Let's begin with the surface that the binder covered. The target, a BTB domain-containing protein from Glomeraceae, offered an extended N-terminal tail, helices bearing both hydrophobic and charged side chains, and the loops around them. A nanobody lay across this surface, mainly through CDR2 and CDR3.

The target sequence: MSVIQEIPAPYFVSLLHEEGSNYFNNKSHAFELKVEGLDRSFFVHLEYLTSQSTFFRDTLANVKEGDLVKIIVPSPETFEPIIEYLYFGNGDKWYDTMSPDNYNDVWENVQHLGLDEKARTICLAYYQNNLAIE

The starting nanobody: EVQLVESGGGLVQPGGSLTLSCAASGSTFSLYAMAWYRQAPGKKRELVAGIYRLGLPIYMDSVKGRFTISRDNAKNSVYLQMNSLRAEDTAVYYCAALEFTDDLSVKLYWGQGTLVTVSS

The predicted pose of the binder on its target:
Amino acid sequence: MSVIQEIPAPYFVSLLHEEGSNYFNNKSHAFELKVEGLDRSFFVHLEYLTSQSTFFRDTLANVKEGDLVKIIVPSPETFEPIIEYLYFGNGDKWYDTMSPDNYNDVWENVQHLGLDEKARTICLAYYQNNLAIE
Amino acid sequence: EVQLVESGGGLVQPGGSLTLSCAASGSTFSLYAMAWYRQAPGKKRELVAGIYRLGLPIYMDSVKGRFTISRDNAKNSVYLQMNSLRAEDTAVYYCAALEFTDDLSVKLYWGQGTLVTVSS
């Protein structure tokens, strides 16, 4: 007899972040992600993306190990720090990649990818600390 | 809705080995991350090991190096190989299937459990 239980994603995501160093840049159990406008690919792991992004949840529903998935994002040049954040959960490190010049690009990527509340809060903190006058 | 049936539990001596199996039916197995949980008498149910849809495993510290999780999508099955068993591994072991929802929550579907007793 199966019993359904629902848990918040932050608990599940924290388990992924604890293992991030074992899997970041590891091709094992990965698929290839190609971002239009970048000359490189990322080798990434399904739940690191789908647990933290509604865009990836929807886009990667049928992906298999070793697949090539191509995507378009608003800002290819600010994308890689987001992938690193999805693996480690290091908000301070990601925050430090933002600047007045690139903030809007980062925010457009965050909105496009449908990142979770924690990611959005990091971006809003950057805005409040560095760009907001009021 | 996925249905899960565990098997392979039993009595084993300390230092021994046991393989648990979990067969899934009633849904598309490859869409689920899978996990083993356990519950000892008087304690809450705790995660032991998980395996993501593409085979990425995770282990709790208490079982790292002793337990191995694997999945076979063709057989709709997940396995837990338990080696170097200890008395504190005695518990009812539950298979779980994990489904991400549209709002990024995780639903867990449980099997009925299989008893593992590690005793002399």

All the structures and binding changes here were predicted by computation rather than observed. Residues are numbered sequentially along each chain, without an antibody numbering scheme. Every replacement was in the nanobody, and each mutant was built on and compared with the best design so far, the baseline.

## Mutant 1: Y52L/L54F/L104F

Y52L/L54F/L104F was predicted to strengthen binding greatly and became the baseline. In CDR2, Leu52 touched target Phe12 instead of Leu16, while Phe54 added packing against target His29 and Phe31. In CDR3, Phe104 reached beyond target Gln52 and Thr54 to Ser51, Ser53 and Asp116, and gained a backbone hydrogen bond with Ala9. The rings probably covered more surface than the leucines had, though no single replacement could take the credit.

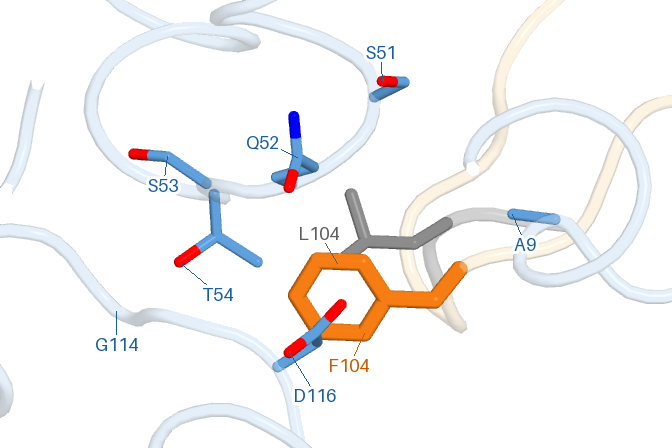
L104F near target Gln52, Thr54 and Asp116, with the old side chain gray, the new one orange and target residues blue. Here and below, any dashes link polar atoms that lie close in one sampled model; a bond that most other predictions lack is treated as absent in the text.

## Mutant 2: F54A/D102S/S105N

With F54A/D102S/S105N, computed binding went down. Ala54 still met target His29 but lost the rest of the ring's packing, and Ser102 gave up a salt bridge to target Arg57. Asn105's new contact with target Ile7 apparently could not compensate.

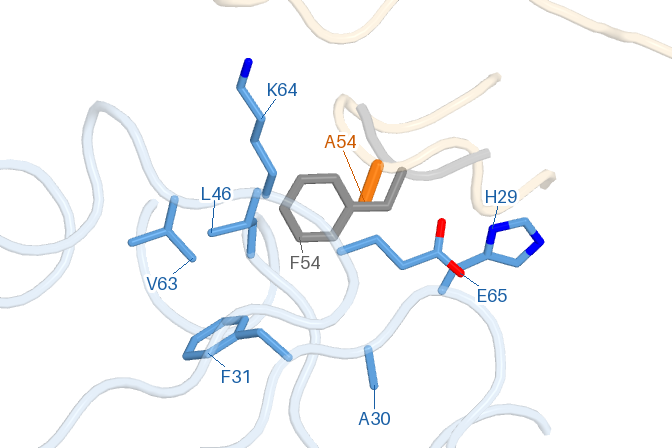
F54A beside target His29, Leu46 and Val63.

## Mutant 3: S105T

S105T ranked better and was carried forward. Both serine and threonine only grazed the target's tail, so direct contacts did not explain the gain. Binder Asp103 no longer sat near target Glu6, perhaps easing repulsion, although binder Trp110 lost a hydrogen bond.

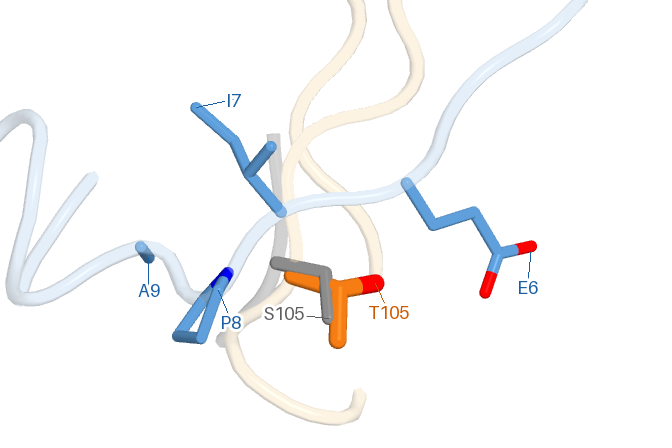
S105T alongside target Glu6 through Ala9.

## Mutant 4: L31W/F100W/T105S

Predicted affinity was lower for L31W/F100W/T105S. Trp31 in CDR1 found no lasting partner, and Trp100 in CDR3 kept target Ser51 but lost Phe12. Returning to Ser105 also undid the previous gain, so we cannot simply blame the bulkier rings.

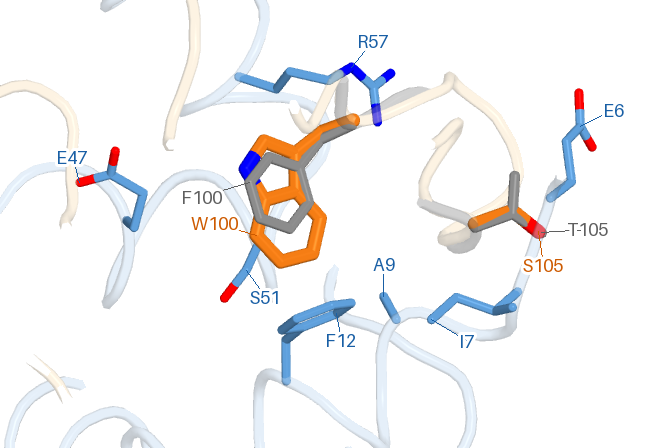
F100W/T105S with target Ile7, Phe12 and Ser51.

## Mutant 5: L108A

L108A, in CDR3, was predicted to destabilize the complex. The backbone hydrogen bond to target Gln5 survived, but the short methyl group lost leucine's packing against target Ile7. Binder Leu52 and Leu98 also lost target Phe12, suggesting that less hydrophobic surface was buried.

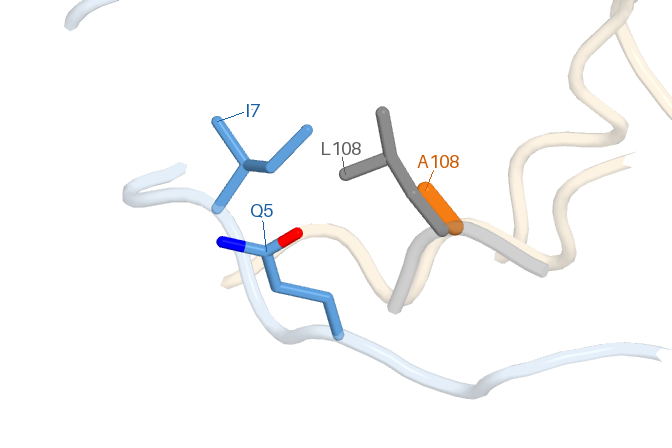
L108A next to target Gln5 and Ile7.

## Mutant 6: G55L/P57V/I58V

Back in CDR2, G55L/P57V/I58V ranked far worse. Leu55 hardly met the target, while Val57 gained a backbone hydrogen bond to target Tyr23 and Val58 touched target Glu19. Binder Arg53 lost packing against target Glu47, but these contacts poorly explained so large a drop. Perhaps glycine and proline had supported the loop's shape.

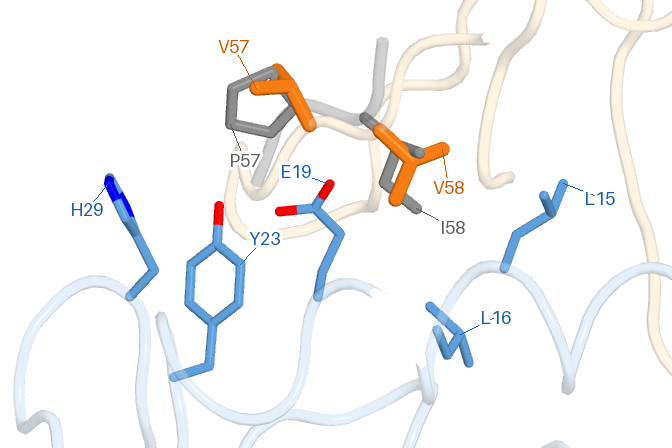
P57V/I58V facing target Leu16, Glu19 and Tyr23.

## Mutant 7: F54L/F104L/T105S

F54L/F104L/T105S restored the starting residues at those positions and was predicted to weaken binding. Leu54 stopped packing against target His29, Phe31 and Val63, and Leu104 lost target Ala9, Ser53 and Asp116. The salt bridge from binder Asp102 to target Arg57 also disappeared, leaving several plausible causes.

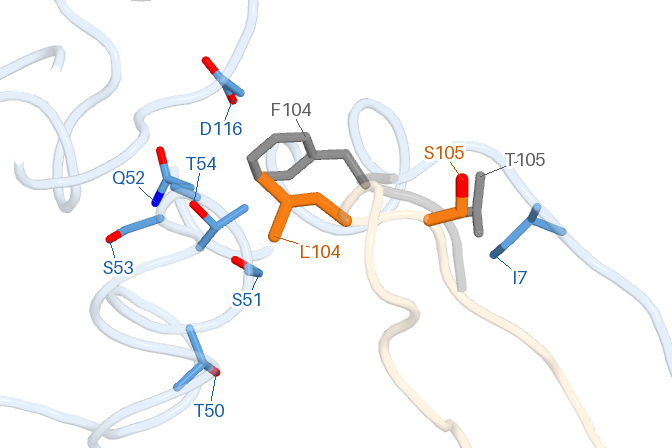
F104L/T105S near target Ile7, Gln52 and Asp116.

## Mutant 8: F104L

For F104L alone, predicted affinity was lower. Leucine kept most of the contacts but no longer reached target Ser53. This isolated a benefit of Phe104, whose broad ring probably fitted this largely polar patch more fully.

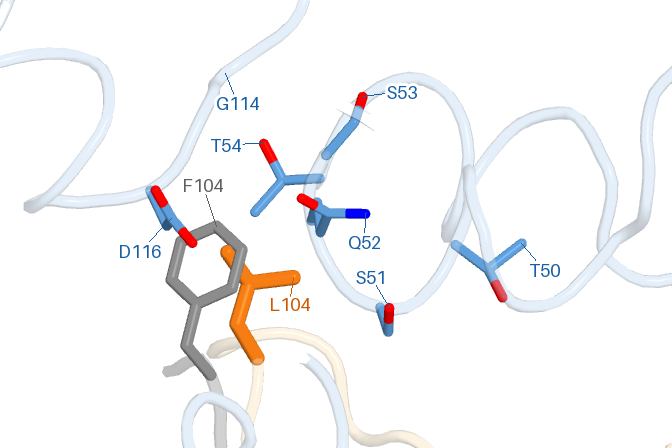
F104L against target Gln52, Ser53, Thr54 and Asp116.

## Mutant 9: K107L/L108A/Y109N

Computed binding went up with K107L/L108A/Y109N, which became the baseline. Leu107 kept target Glu6 and added Pro8, while Asn109 stayed against target Ile4. Ala108 made its backbone hydrogen bond with target Ile7 rather than Gln5, and framework Tyr37 gained one to the backbone of target Ala9.

Remember that L108A alone had ranked worse. With new neighbors, this stretch seemed to pair with the tail in a shifted register, where a small side chain could be accommodated.

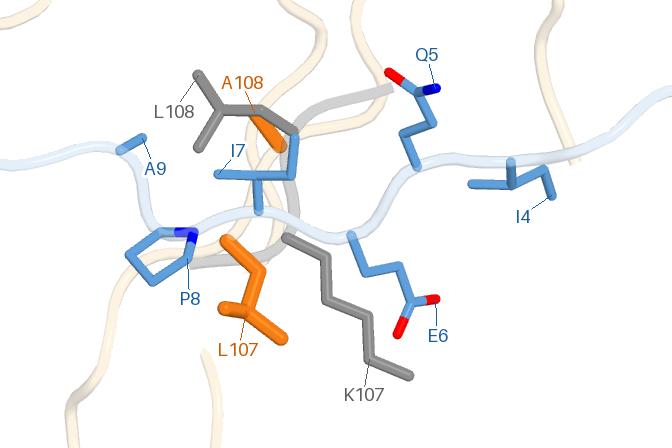
K107L/L108A along target Gln5, Glu6, Ile7 and Pro8.

## Mutant 10: R53Y/F104P/A108Y

R53Y/F104P/A108Y ranked far worse. The nanobody could not be placed reliably, so we have only the old contacts to go on. Arg53 had hydrogen-bonded to target Glu47 and Ala61, Phe104 had covered the patch around target Ser53, and Ala108 had paired with the tail. Any of these could have been disrupted.

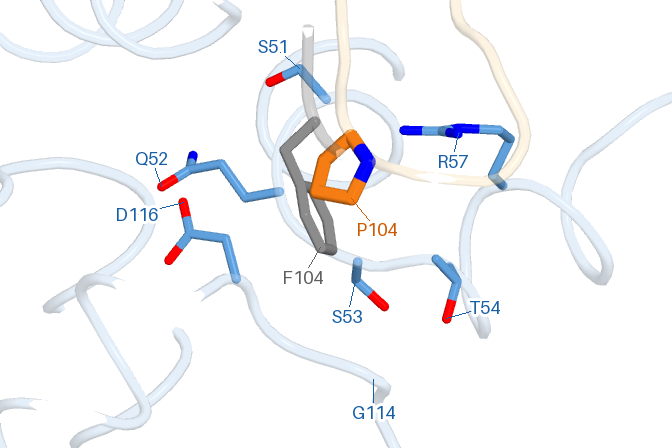
F104P with target Gln52, Ser53 and Asp116.

## Mutant 11: A108E

A108E was predicted to destabilize the complex severely. Glu108 lost the backbone pairing with target Ile7 and merely brushed Gln5, while binder Tyr37 lost its hydrogen bonds to target Ala9 and Pro10. A longer, charged side chain seemed incompatible with this close approach to the tail.

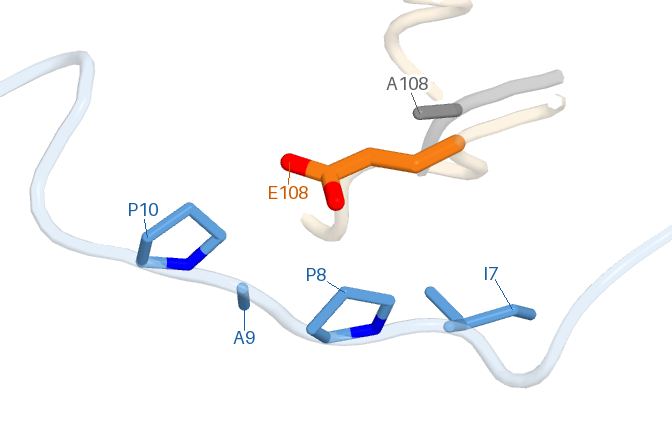
A108E beside target Ile7 through Pro10.

## Mutant 12: L52I/R53K/L56R

Predicted affinity was far lower for L52I/R53K/L56R, and no trustworthy arrangement of the complex emerged. In the baseline, Leu52 had rested on target Phe12, Leu16 and Glu47, and Leu56 among target Tyr23, His29 and His45. Altered branching at 52, a charge at 56 or the loss of Arg53's hydrogen-bonding group might each have contributed.

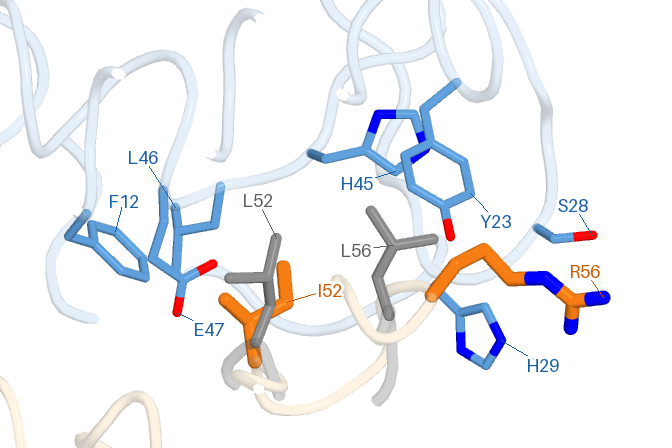
L52I/L56R laid onto the earlier design's pose, near target Phe12, Tyr23, His29 and His45.

## Mutant 13: L52F/F54L/F104L

Computed binding went down sharply with L52F/F54L/F104L, and the nanobody shifted on the target. Phe52 retained leucine's partners, but Leu54 left the site around target His29 for Glu47, and Leu104 abandoned its patch, only skimming target Tyr11. Extra bulk at 52 may have displaced a binder that had also lost its anchoring rings.

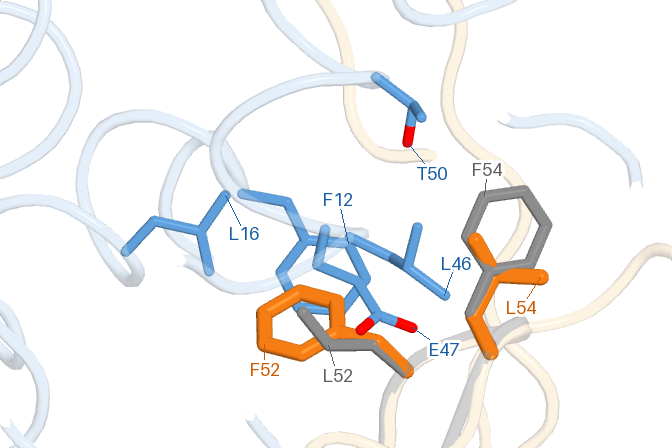
L52F/F54L near target Phe12, Leu16 and Glu47, with the old binder laid onto the new pose.

## Mutant 14: Y59N

Y59N, in CDR2, was predicted to weaken binding. Neither side chain made much contact with target Leu15 or Glu19, so the effect was probably indirect. Binder Met60 gained target Leu15, but binder Leu47 lost target Tyr11, and binder Asp61 approached the similarly charged target Glu19.

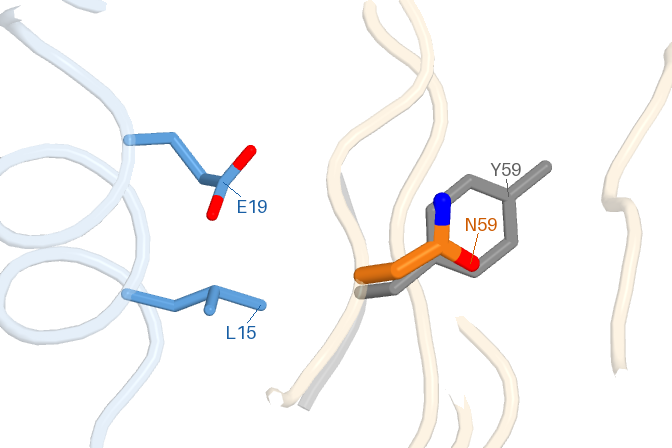
Y59N near target Leu15 and Glu19.

## Mutant 15: N109I

N109I left predicted affinity essentially unchanged, and the baseline kept Asn109. Isoleucine lay against target Ile4 just as asparagine had, suggesting that this position gained little from being hydrophobic.

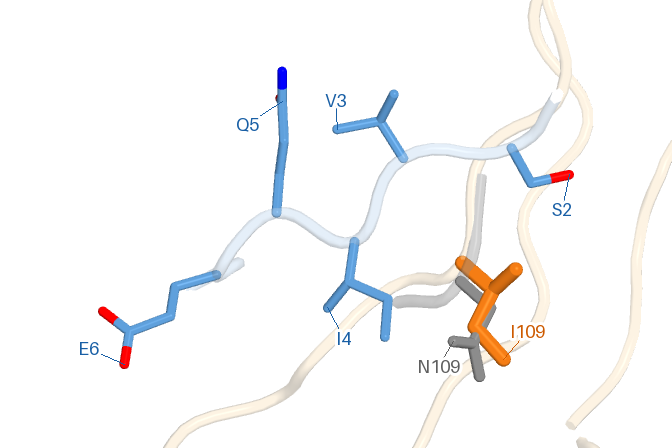
N109I beside target Val3, Ile4 and Gln5.

## Mutant 16: F54R

F54R was predicted to weaken binding greatly. Arg54 kept the backbone hydrogen bond to target His29 and added a bond to the backbone of target Lys64, but lost packing against target His29, Leu46 and Val63. A new polar bond was apparently a poor exchange for the ring's hydrophobic fit.

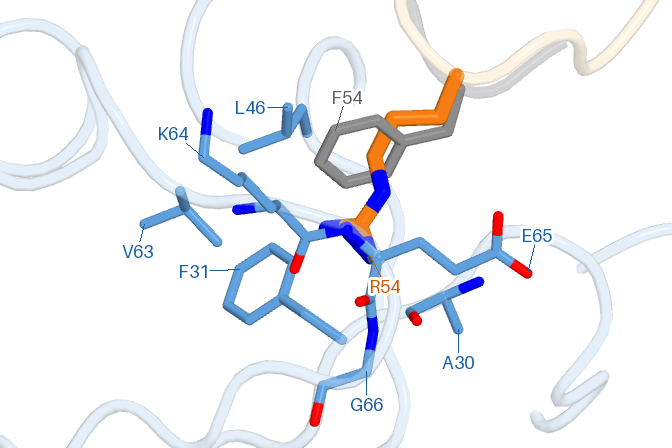
F54R among target Leu46, Val63, Lys64 and Glu65.

## What the predictions favored

The best design overall was mutant 9, which carried Y52L/L54F/L104F/S105T/K107L/L108A/Y109N. It ranked far better than the start, with a confidently predicted interface.

Its sequence: EVQLVESGGGLVQPGGSLTLSCAASGSTFSLYAMAWYRQAPGKKRELVAGILRFGLPIYMDSVKGRFTISRDNAKNSVYLQMNSLRAEDTAVYYCAALEFTDDFTVLANWGQGTLVTVSS

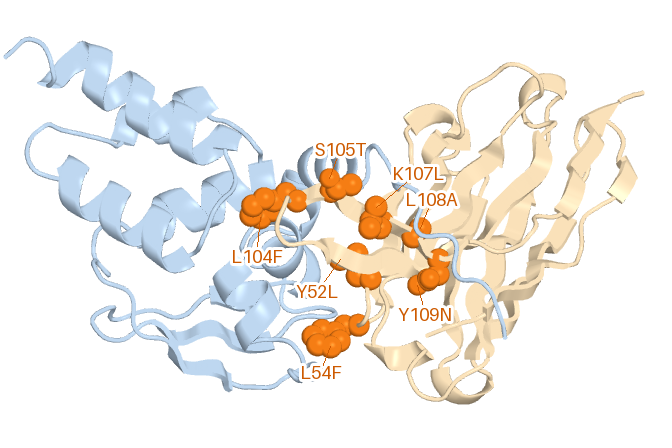
The whole final complex, with the target pale blue, the binder pale orange and side chains that differ from the start as orange spheres.

So what did this target want? The predictions favored phenylalanine at binder position 54, against target His29, Leu46 and Val63, and at 104, across target Gln52 to Thr54 and Asp116. In the best design, binder Leu52, Ile58, Leu98, Phe100 and Val106 gathered around target Phe12, while salt bridges joined binder Asp102 to target Arg57 and binder Lys64 to target Glu19.

Along the tail, the predictions favored backbone pairing through binder Val106 and Ala108, with that alanine introduced together with Leu107 and Asn109. They also preferred threonine to serine at 105 and tyrosine to asparagine at 59, while 109 tolerated isoleucine. They argued against arginine at 54, glutamate at 108 and leucine at 104 and, on the evidence of combined replacements only, against remodeling CDR2 from Gly55 to Ile58.